User: The target is the ribosomal processing cysteine protease Prp. The site mixes greasy and charged side chains on helix and strand, so a binder must cover the former without stranding the latter away from water. How does a nanobody manage that?

Target: MIVVTMTQSSLTIDGHAARPAGVPAGNNIVCAAVSALTLTLIEGMRAVAGMRIDTEERDGRIRIGWMQMNEKGRALLDTWLIGIQNIRDSYGEITIL

Starting nanobody: EVQLVESGGGVVQPGRSLRLSCAASGFDIRVWSMHWVRQAPGKGLEWIGYIDYSGKTKYNPSLKSLVTISRDDSTNTLYLQMNSLRAEDTAIYYCAKGLIAGETVNPLKYLDYWGKGTLVTVSS

In silico complex, binder last:
């Protein structure tokens, strides 16, 4: 179960998708897809949107914090959310709050 | 848990105004786009409009002169003001949380959580 939580100044991705039986460790397609989208979001917020953001990763949780959102950053974040919905529609196991 | 509870529906005479409320819990309505959608008897869903994370509103062009969407951040409540009601405005009115916080050209596609709706009947 992955839980995505949004506040006015932060995004938190918490937890791991359950691994299907018989799939080797490191082949969890949901975790890989979420990670790729999230790293892209972090880089995009900094490099494309010019945002100052803080990131923290600990114990299966990623937190992205910002002081001030801008229009480019909002578009990147909304695109990320659409990507997360697509993963959820295909595999389940994601809650967005 | 996420909940959206609409209220304020009922029977109203043509030409009158009505204000619907949607009490949200389990999330902060300031973070997301918040939408109103209606469904007339025997018809499909009709998007009414939204208020986005920045407070900007956008409406279905066919309804924009008749409706106003607002929110009260301190009570986590969304509102729909409807004016000059007509018989064709009879519908179940739903509030919904958007998946994204900003504007979209396809709002019905990205509604994540829905209320159960409140019935508005416009009848003499």
């Amino acid at each position: 179960m992955i839980v995505v939580t949004m506040t006015q100044s932060s995004l938190t991705i918490d937890g791991h998708a359950a691994r299907p039986a018989g799939v080797p460790a490191g082949n969890n397609i949901v975790c890989a897809a979420v990670s790729a989208l999230t790293l892209t979001l972090i880089e995009g917020m900094r490099a494309v949107a010019g945002m100052r953001i803080d990131t923290e990763e600990r114990d299966g949780r990623i937190r992205i914090g910002w002081m001030q959102m801008n229009e480019k950053g909002r578009a990147l974040l909304d695109t990320w959310l659409i990507g997360i919905q697509n993963i959820r529609d295909s595999y389940g196991e994601i809650t967005i709050l | 848990e996420v909940q959206l509870v609409e209220s304020g529906g009922g029977v109203v005479q043509p030409g009158r105004s009505l204000r619907l409320s949607c009490a949200a819990s389990g999330f902060d309505i300031r973070v997301w786009s918040m939408h109103w959608v209606r469904q007339a008897p025997g018809k499909g869903l009709e998007w009414i409009g939204y208020i986005d994370y920045s407070g900007k509103t956008k409406y279905n062009p066919s309804l924009k002169s008749l409706v106003t969407i607002s929110r009260d951040d301190s009570t986590n409540t969304l509102y729909l003001q409807m004016n000059s009601l007509r018989a064709e405005d009879t519908a179940i009115y739903y509030c919904a949380k958007g998946l994204i916080a900003g504007e979209t050209v396809n709002p019905l596609k990205y509604l994540d959580y829905w209320g159960k709706g409140t019935l508005v009947t416009v009848s003499s």

Model: We can compare each variant with the parent sequence, meaning the best design so far. All structures and outcomes here are computed, not measured. Substitutions are always in the binder, numbered sequentially rather than by an antibody scheme.

User: The first trial is Lys97Ile/Gly102Arg. Which is predicted to bind more tightly, variant or parent sequence?

Model: The parent sequence, by far. Its Lys97 grazes target Ile96, and its Gly102 backbone hydrogen-bonds to target Asp78. Arginine may crowd that spot, but the variant has no reliable pose to inspect.

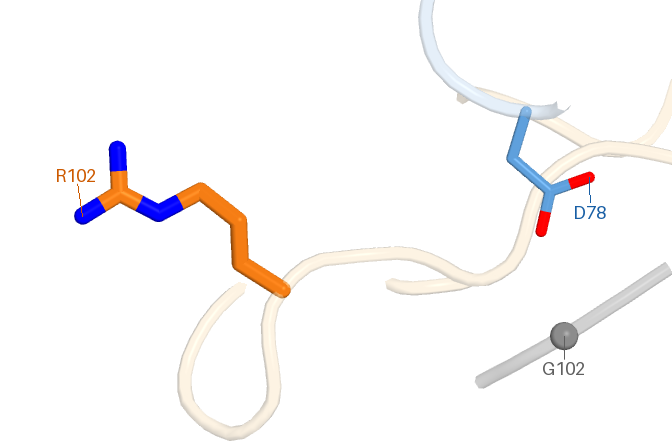
Gly102Arg overlaid on the parent pose near target Asp78, with old side chains gray, new ones orange and target residues blue. In every panel, a dashed line is a polar contact in that particular model; the text counts only contacts that most of the models share.

User: Is predicted binding diminished by Leu99Glu/Ala101Asp/Asp112Lys?

Model: Yes, greatly, and the variant cannot be placed with confidence. Binder Leu99 normally rests on target Leu81 and Gln85, Ala101 meets target Arg74 and Asp78, and Asp112 pairs with target Arg88. Burying a charge and bringing like charges together are plausible costs.

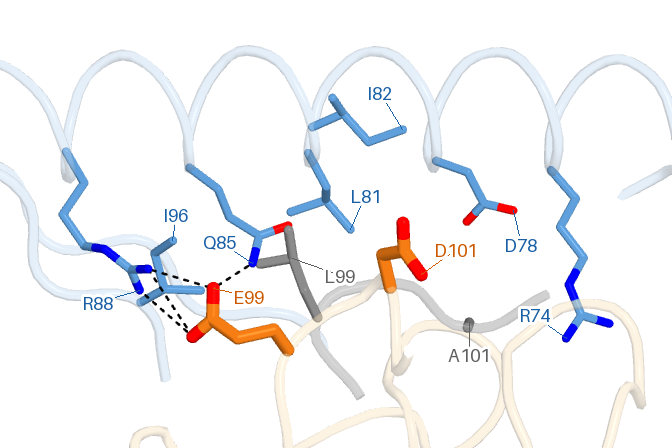
Leu99Glu/Ala101Asp near target Arg74, Asp78, Leu81 and Gln85.

User: Does Trp32His/Leu99Trp reduce the binder's hold?

Model: Yes, the predicted hold falls sharply. Binder Trp32 covers target Met6, Leu81, Ile96 and Leu97. Histidine offers less nonpolar surface, and tryptophan may overfill leucine's place, though no dependable pose confirms this.

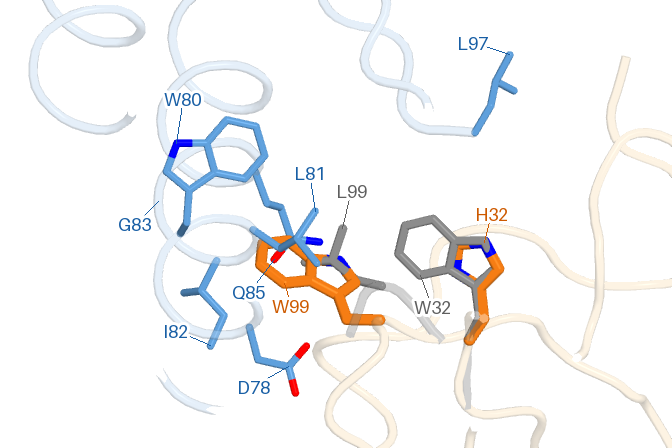
Trp32His/Leu99Trp overlaid on the parent pose near target Leu81, Gln85 and Leu97.

User: Which binds more tightly, Trp32Phe/Gly102Ser or the parent sequence?

Model: Neither; they are predicted to be about equal, so the parent sequence stays. The smaller ring loses target Leu81, and the salt bridge to target Arg88 disappears. Serine keeps the backbone bond to target Asp78 and adds a second hydrogen bond, perhaps compensating.

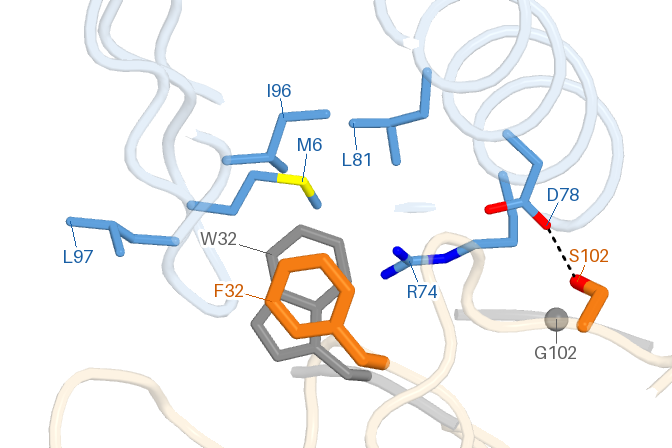
Trp32Phe/Gly102Ser near target Met6, Asp78 and Leu81.

User: Is binding diminished by Ile100Lys/Lys109His?

Model: Yes, predicted binding drops. Like isoleucine, the new lysine lies against target Asp78 and Ile82, while the histidine's backbone bonds to target Gln85. Binder Lys97 gains contacts, but Leu99 leaves target Leu81 and Tyr110 leaves target Ile82, which may cost more.

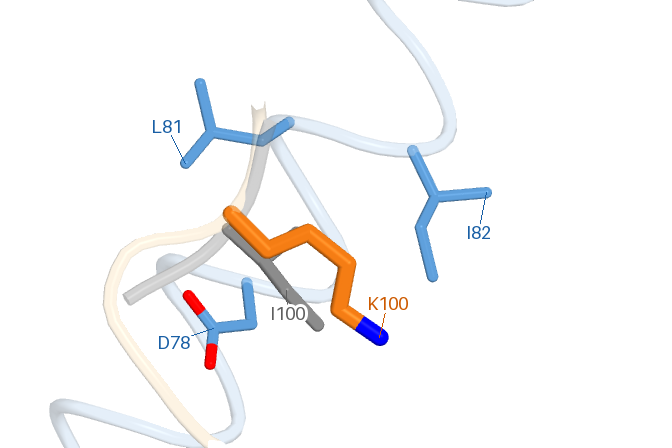
Ile100Lys near target Asp78, Leu81 and Ile82.

User: Does Arg30Ser/Asp112Glu loosen the hold?

Model: No, the modelled hold becomes firmer, making this the parent sequence. Serine bonds to target Gln8 through its backbone, replacing arginine's side-chain contacts, and glutamate preserves the bridge to target Arg88. These contacts do not clearly explain the gain.

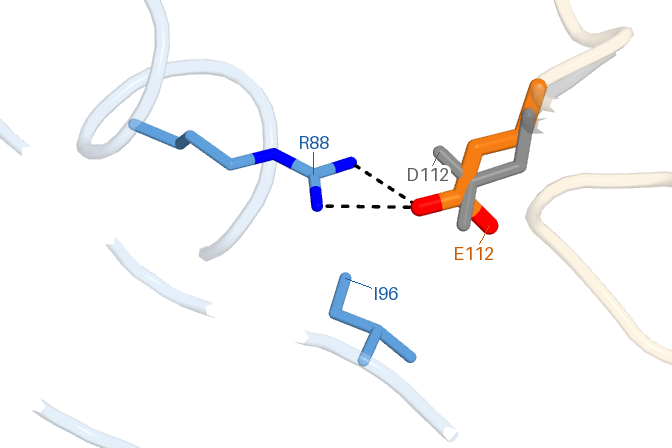
Asp112Glu near target Arg88 and Ile96.

User: Compare Ser30Arg/Val31Tyr with that new parent sequence. Which binds more tightly?

Model: The parent sequence, by a wide predicted margin. The restored arginine finds no stable partner, so the backbone bond to target Gln8 goes. Tyrosine touches target Thr7 and Gln8 but misses Met6, which valine reaches.

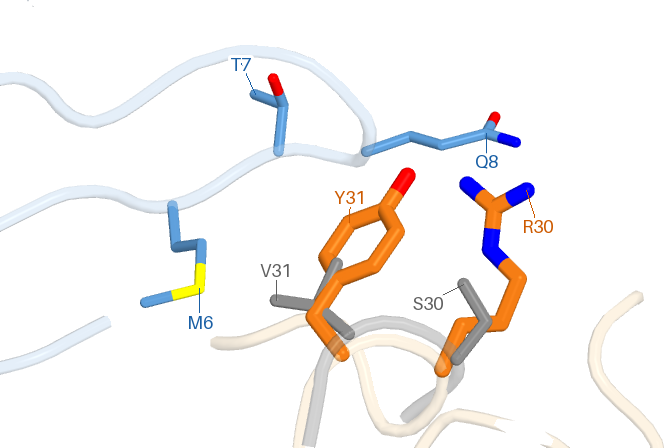
Ser30Arg/Val31Tyr near target Met6, Thr7 and Gln8.

User: Is binding diminished by Leu99Tyr/Glu112Tyr?

Model: Yes, it is predicted to weaken. Binder position 99 trades target Leu81, Ile82 and Gln85 for Asp78 alone. Binder Tyr112 leans on target Gln85 but, being neutral, cannot replace the salt bridge.

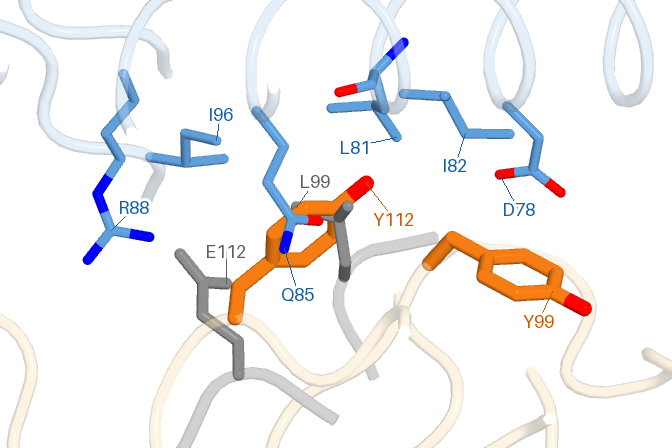
Leu99Tyr/Glu112Tyr near target Asp78, Leu81, Gln85 and Arg88.

User: Does Trp32Met/Gly102Lys reduce the hold?

Model: Yes, the computed hold is much reduced. Of tryptophan's partners, methionine keeps only target Met6, suggesting that a flexible chain substitutes poorly for a ring. Lysine merely brushes target Glu71 and Asp78, without glycine's backbone bond.

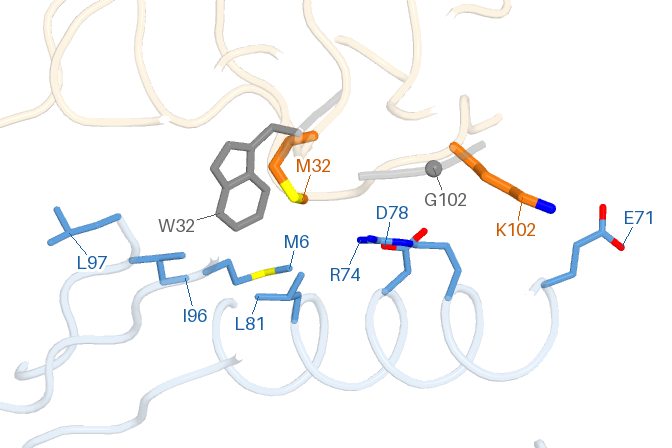
Trp32Met/Gly102Lys near target Met6, Glu71, Asp78 and Leu97.

User: Which binds more tightly, Ala101Gly/Glu112Asp or the parent sequence?

Model: The variant is predicted to, and it becomes the parent sequence. Glycine gives up alanine's contact with target Arg74 but keeps the backbone bond to Asp78, while aspartate still pairs with target Arg88. New hydrogen bonds join binder Val31 to target Arg74 and binder Lys97 to target Ile96, as those from binder Ser30 and Gly102 vanish. The smaller residues may let the loops resettle.

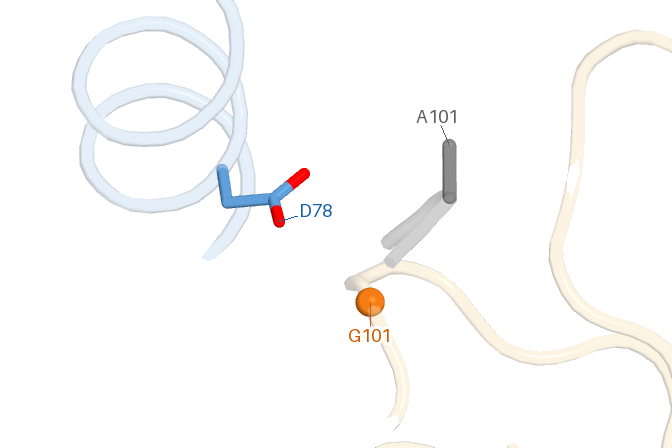
Ala101Gly near target Asp78, with the previous binder overlaid on the new pose.

User: Is binding diminished by Tyr53Arg/Leu99Val/Ile100Val?

Model: Yes, severely in the prediction, which yields no trustworthy pose. Binder Tyr53 rests against target Arg74, which could repel an arginine. The shorter valines may also reach the target helix less well.

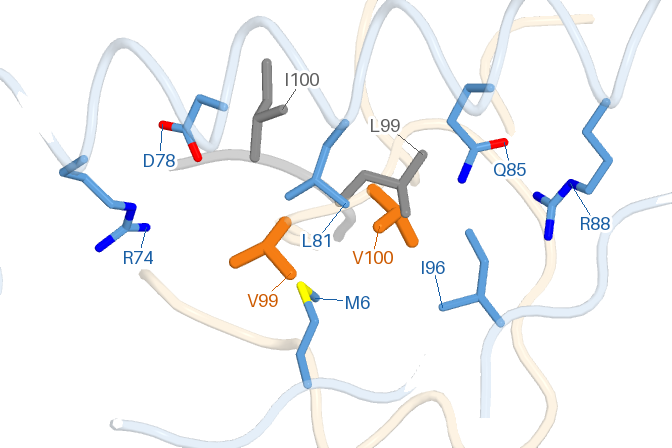
Leu99Val/Ile100Val near target Asp78, Leu81, Gln85 and Ile96.

User: Does Tyr53Asp/Gly101Lys weaken the hold?

Model: Yes, the expected hold is far weaker, again without a reliable pose. The new charges look complementary to target Arg74 and Asp78. However, the parent sequence meets those residues with a ring and a backbone bond, which charge alone may not replace.

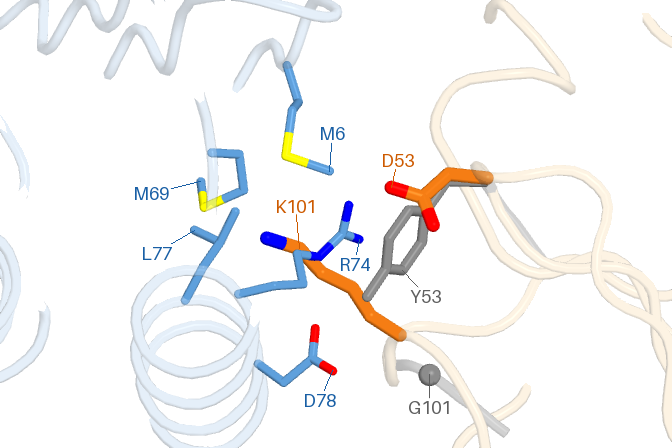
Tyr53Asp/Gly101Lys overlaid on the parent pose near target Arg74 and Asp78.

User: Between Lys97Val/Asp112Val and the parent sequence, which binds more tightly?

Model: The parent sequence is predicted to be far tighter. Valine side chains can supply neither lysine's hydrogen bond to the target Ile96 backbone nor aspartate's bridge to target Arg88. Binder Tyr113 picks up a bond to that backbone, apparently too little in return.

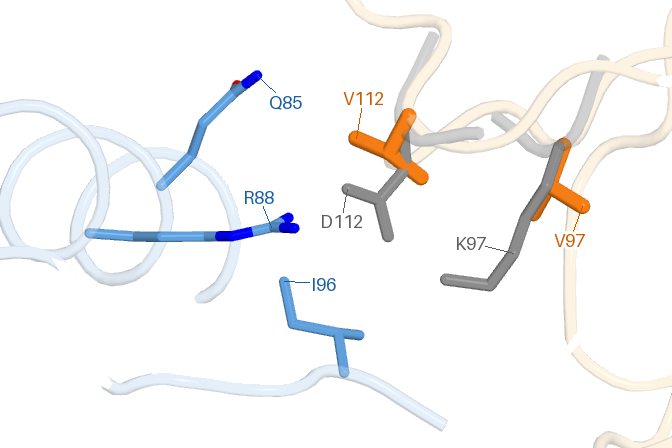
Lys97Val/Asp112Val near target Gln85, Arg88 and Ile96.

User: Is binding diminished by Val31Tyr/Ile100Val?

Model: Yes, modelled binding declines. Both positions keep their packing partners, but binder residue 31 loses its backbone bond to target Arg74. The new valine also offers less surface to target Asp78 and Ile82, so either substitution could contribute.

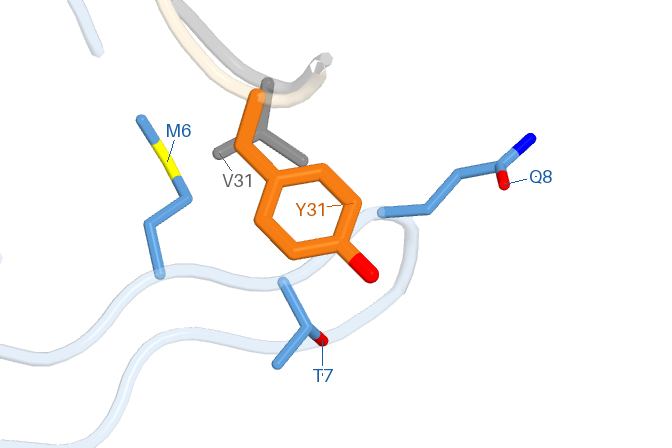
Val31Tyr near target Met6, Thr7 and Gln8.

User: Does Val31Tyr/Tyr53Arg/Tyr110Phe reduce the hold?

Model: Yes, a large reduction is predicted. Binder Arg53 sits close to target Arg74, probably repelling it, and binder residue 31 again loses its backbone bond there. Phenylalanine preserves the contact with target Ile82.

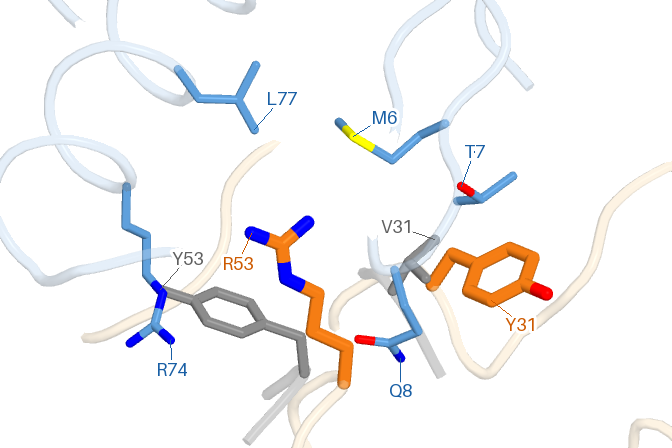
Val31Tyr/Tyr53Arg near target Met6, Gln8 and Arg74.

User: Compare Val31Ile/Trp32Tyr/Thr104Val with the parent sequence. Which binds more tightly?

Model: The variant, by prediction, so it is carried forward. Isoleucine still covers target Met6, Thr7 and Gln8. Tyrosine covers less than tryptophan but hydrogen-bonds to the target Leu97 backbone. Binder Leu99 shifts from target Gln85 and Ile96 toward Asp78 and Ile82, and binder Tyr53 takes over from residue 31 in bonding to target Arg74. The smaller ring may permit this repacking. Binder residue 104 has no lasting contact either way.

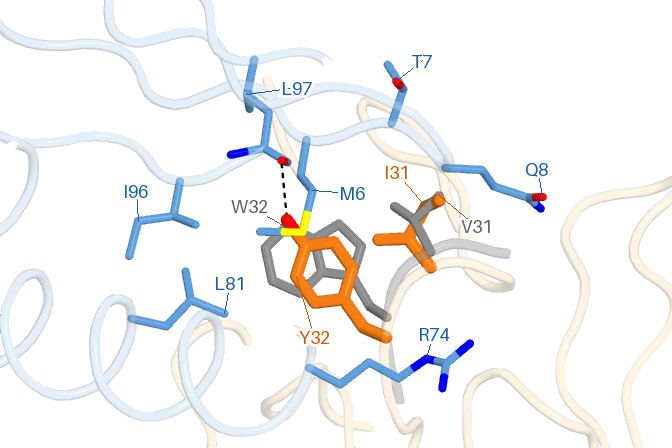
Val31Ile/Trp32Tyr near target Met6, Thr7, Gln8 and Leu97.

User: Is binding diminished by Thr57Ile/Leu99Ile/Ile100Val?

Model: Yes, computed binding is lower. Binder position 99 exchanges target Asp78, Leu81 and Ile82 for Gln85. Binder Ile100 nestles among target Met6, Leu77, Asp78 and Leu81, whereas valine touches only Asp78 and Ile82 and loses a backbone bond. Branching and length may both matter. Binder residue 57 makes no stable contact.

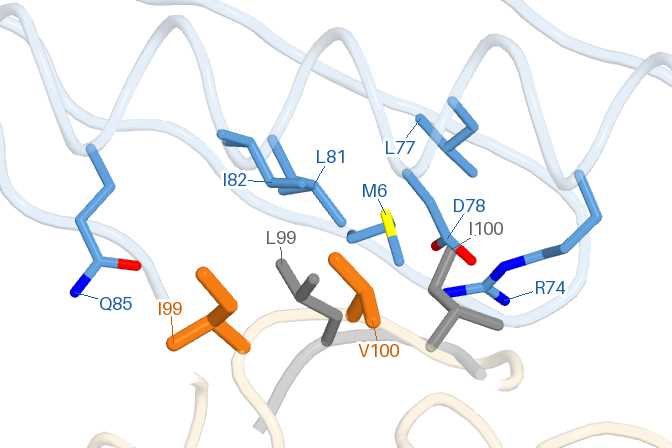
Leu99Ile/Ile100Val near target Leu77, Asp78, Leu81 and Ile82.

User: Does Ile31Tyr/Tyr32Trp loosen the hold?

Model: Yes, the predicted hold is much looser. Binder residue 31 loses target Met6. Tryptophan regains its broad nonpolar contact, but the hydrogen bonds to target Leu97 and Arg74 disappear. Since earlier parent sequences carry tryptophan, the bulky tyrosine beside it may be part of the problem.

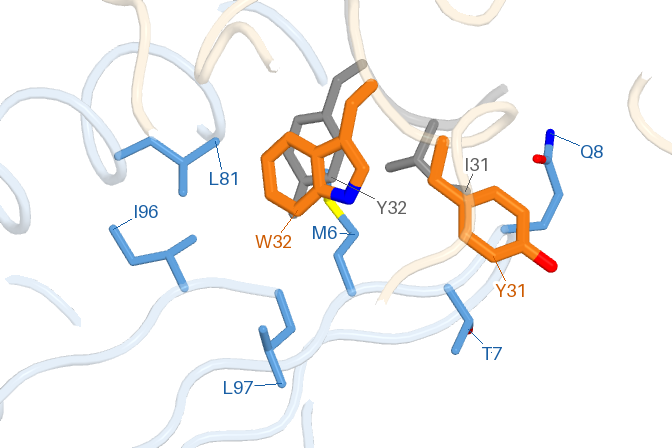
Ile31Tyr/Tyr32Trp near target Met6, Leu81, Ile96 and Leu97.

User: Which design comes out best overall?

Model: The one carrying Arg30Ser/Val31Ile/Trp32Tyr/Ala101Gly/Thr104Val, which is predicted to bind far better than the start.

Its sequence: EVQLVESGGGVVQPGRSLRLSCAASGFDISIYSMHWVRQAPGKGLEWIGYIDYSGKTKYNPSLKSLVTISRDDSTNTLYLQMNSLRAEDTAIYYCAKGLIGGEVVNPLKYLDYWGKGTLVTVSS

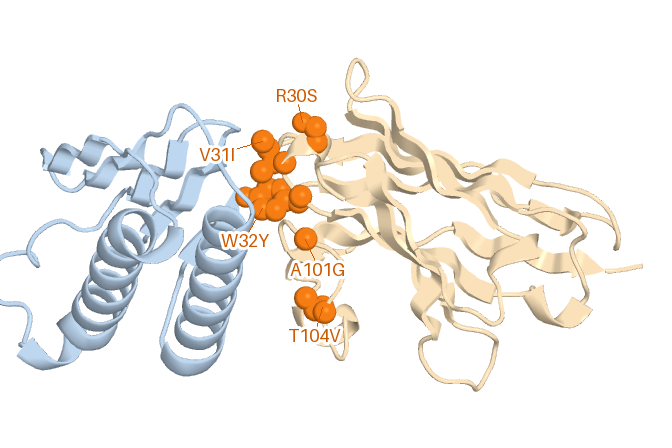
The final complex, with the target pale blue, the binder pale orange and side chains that differ from the start as orange spheres.

User: What does this target want from a binder?

Model: The predictions favor fitted nonpolar side chains bordered by polar links. In the binder's CDR3, Leu99, Ile100 and Tyr110 cover the target helix, while a small Gly101 presents its backbone to target Asp78. An acid at binder position 112, aspartate or glutamate, pairs with target Arg88, and binder Lys97 and Tyr113 bond to the target Ile96 backbone.

In the other binder loops, they favor a compact aliphatic residue at 31 against target Met6, a ring at 32, preferably tyrosine, against target Leu97, and tyrosine at 53 against target Arg74.

They disfavor binders with tyrosine at 31, charges at 53 or 99 through 102, a reshaped Leu99, a shortened Ile100 or no acid at 112. Every trial combines substitutions, so these preferences for single positions remain inferences.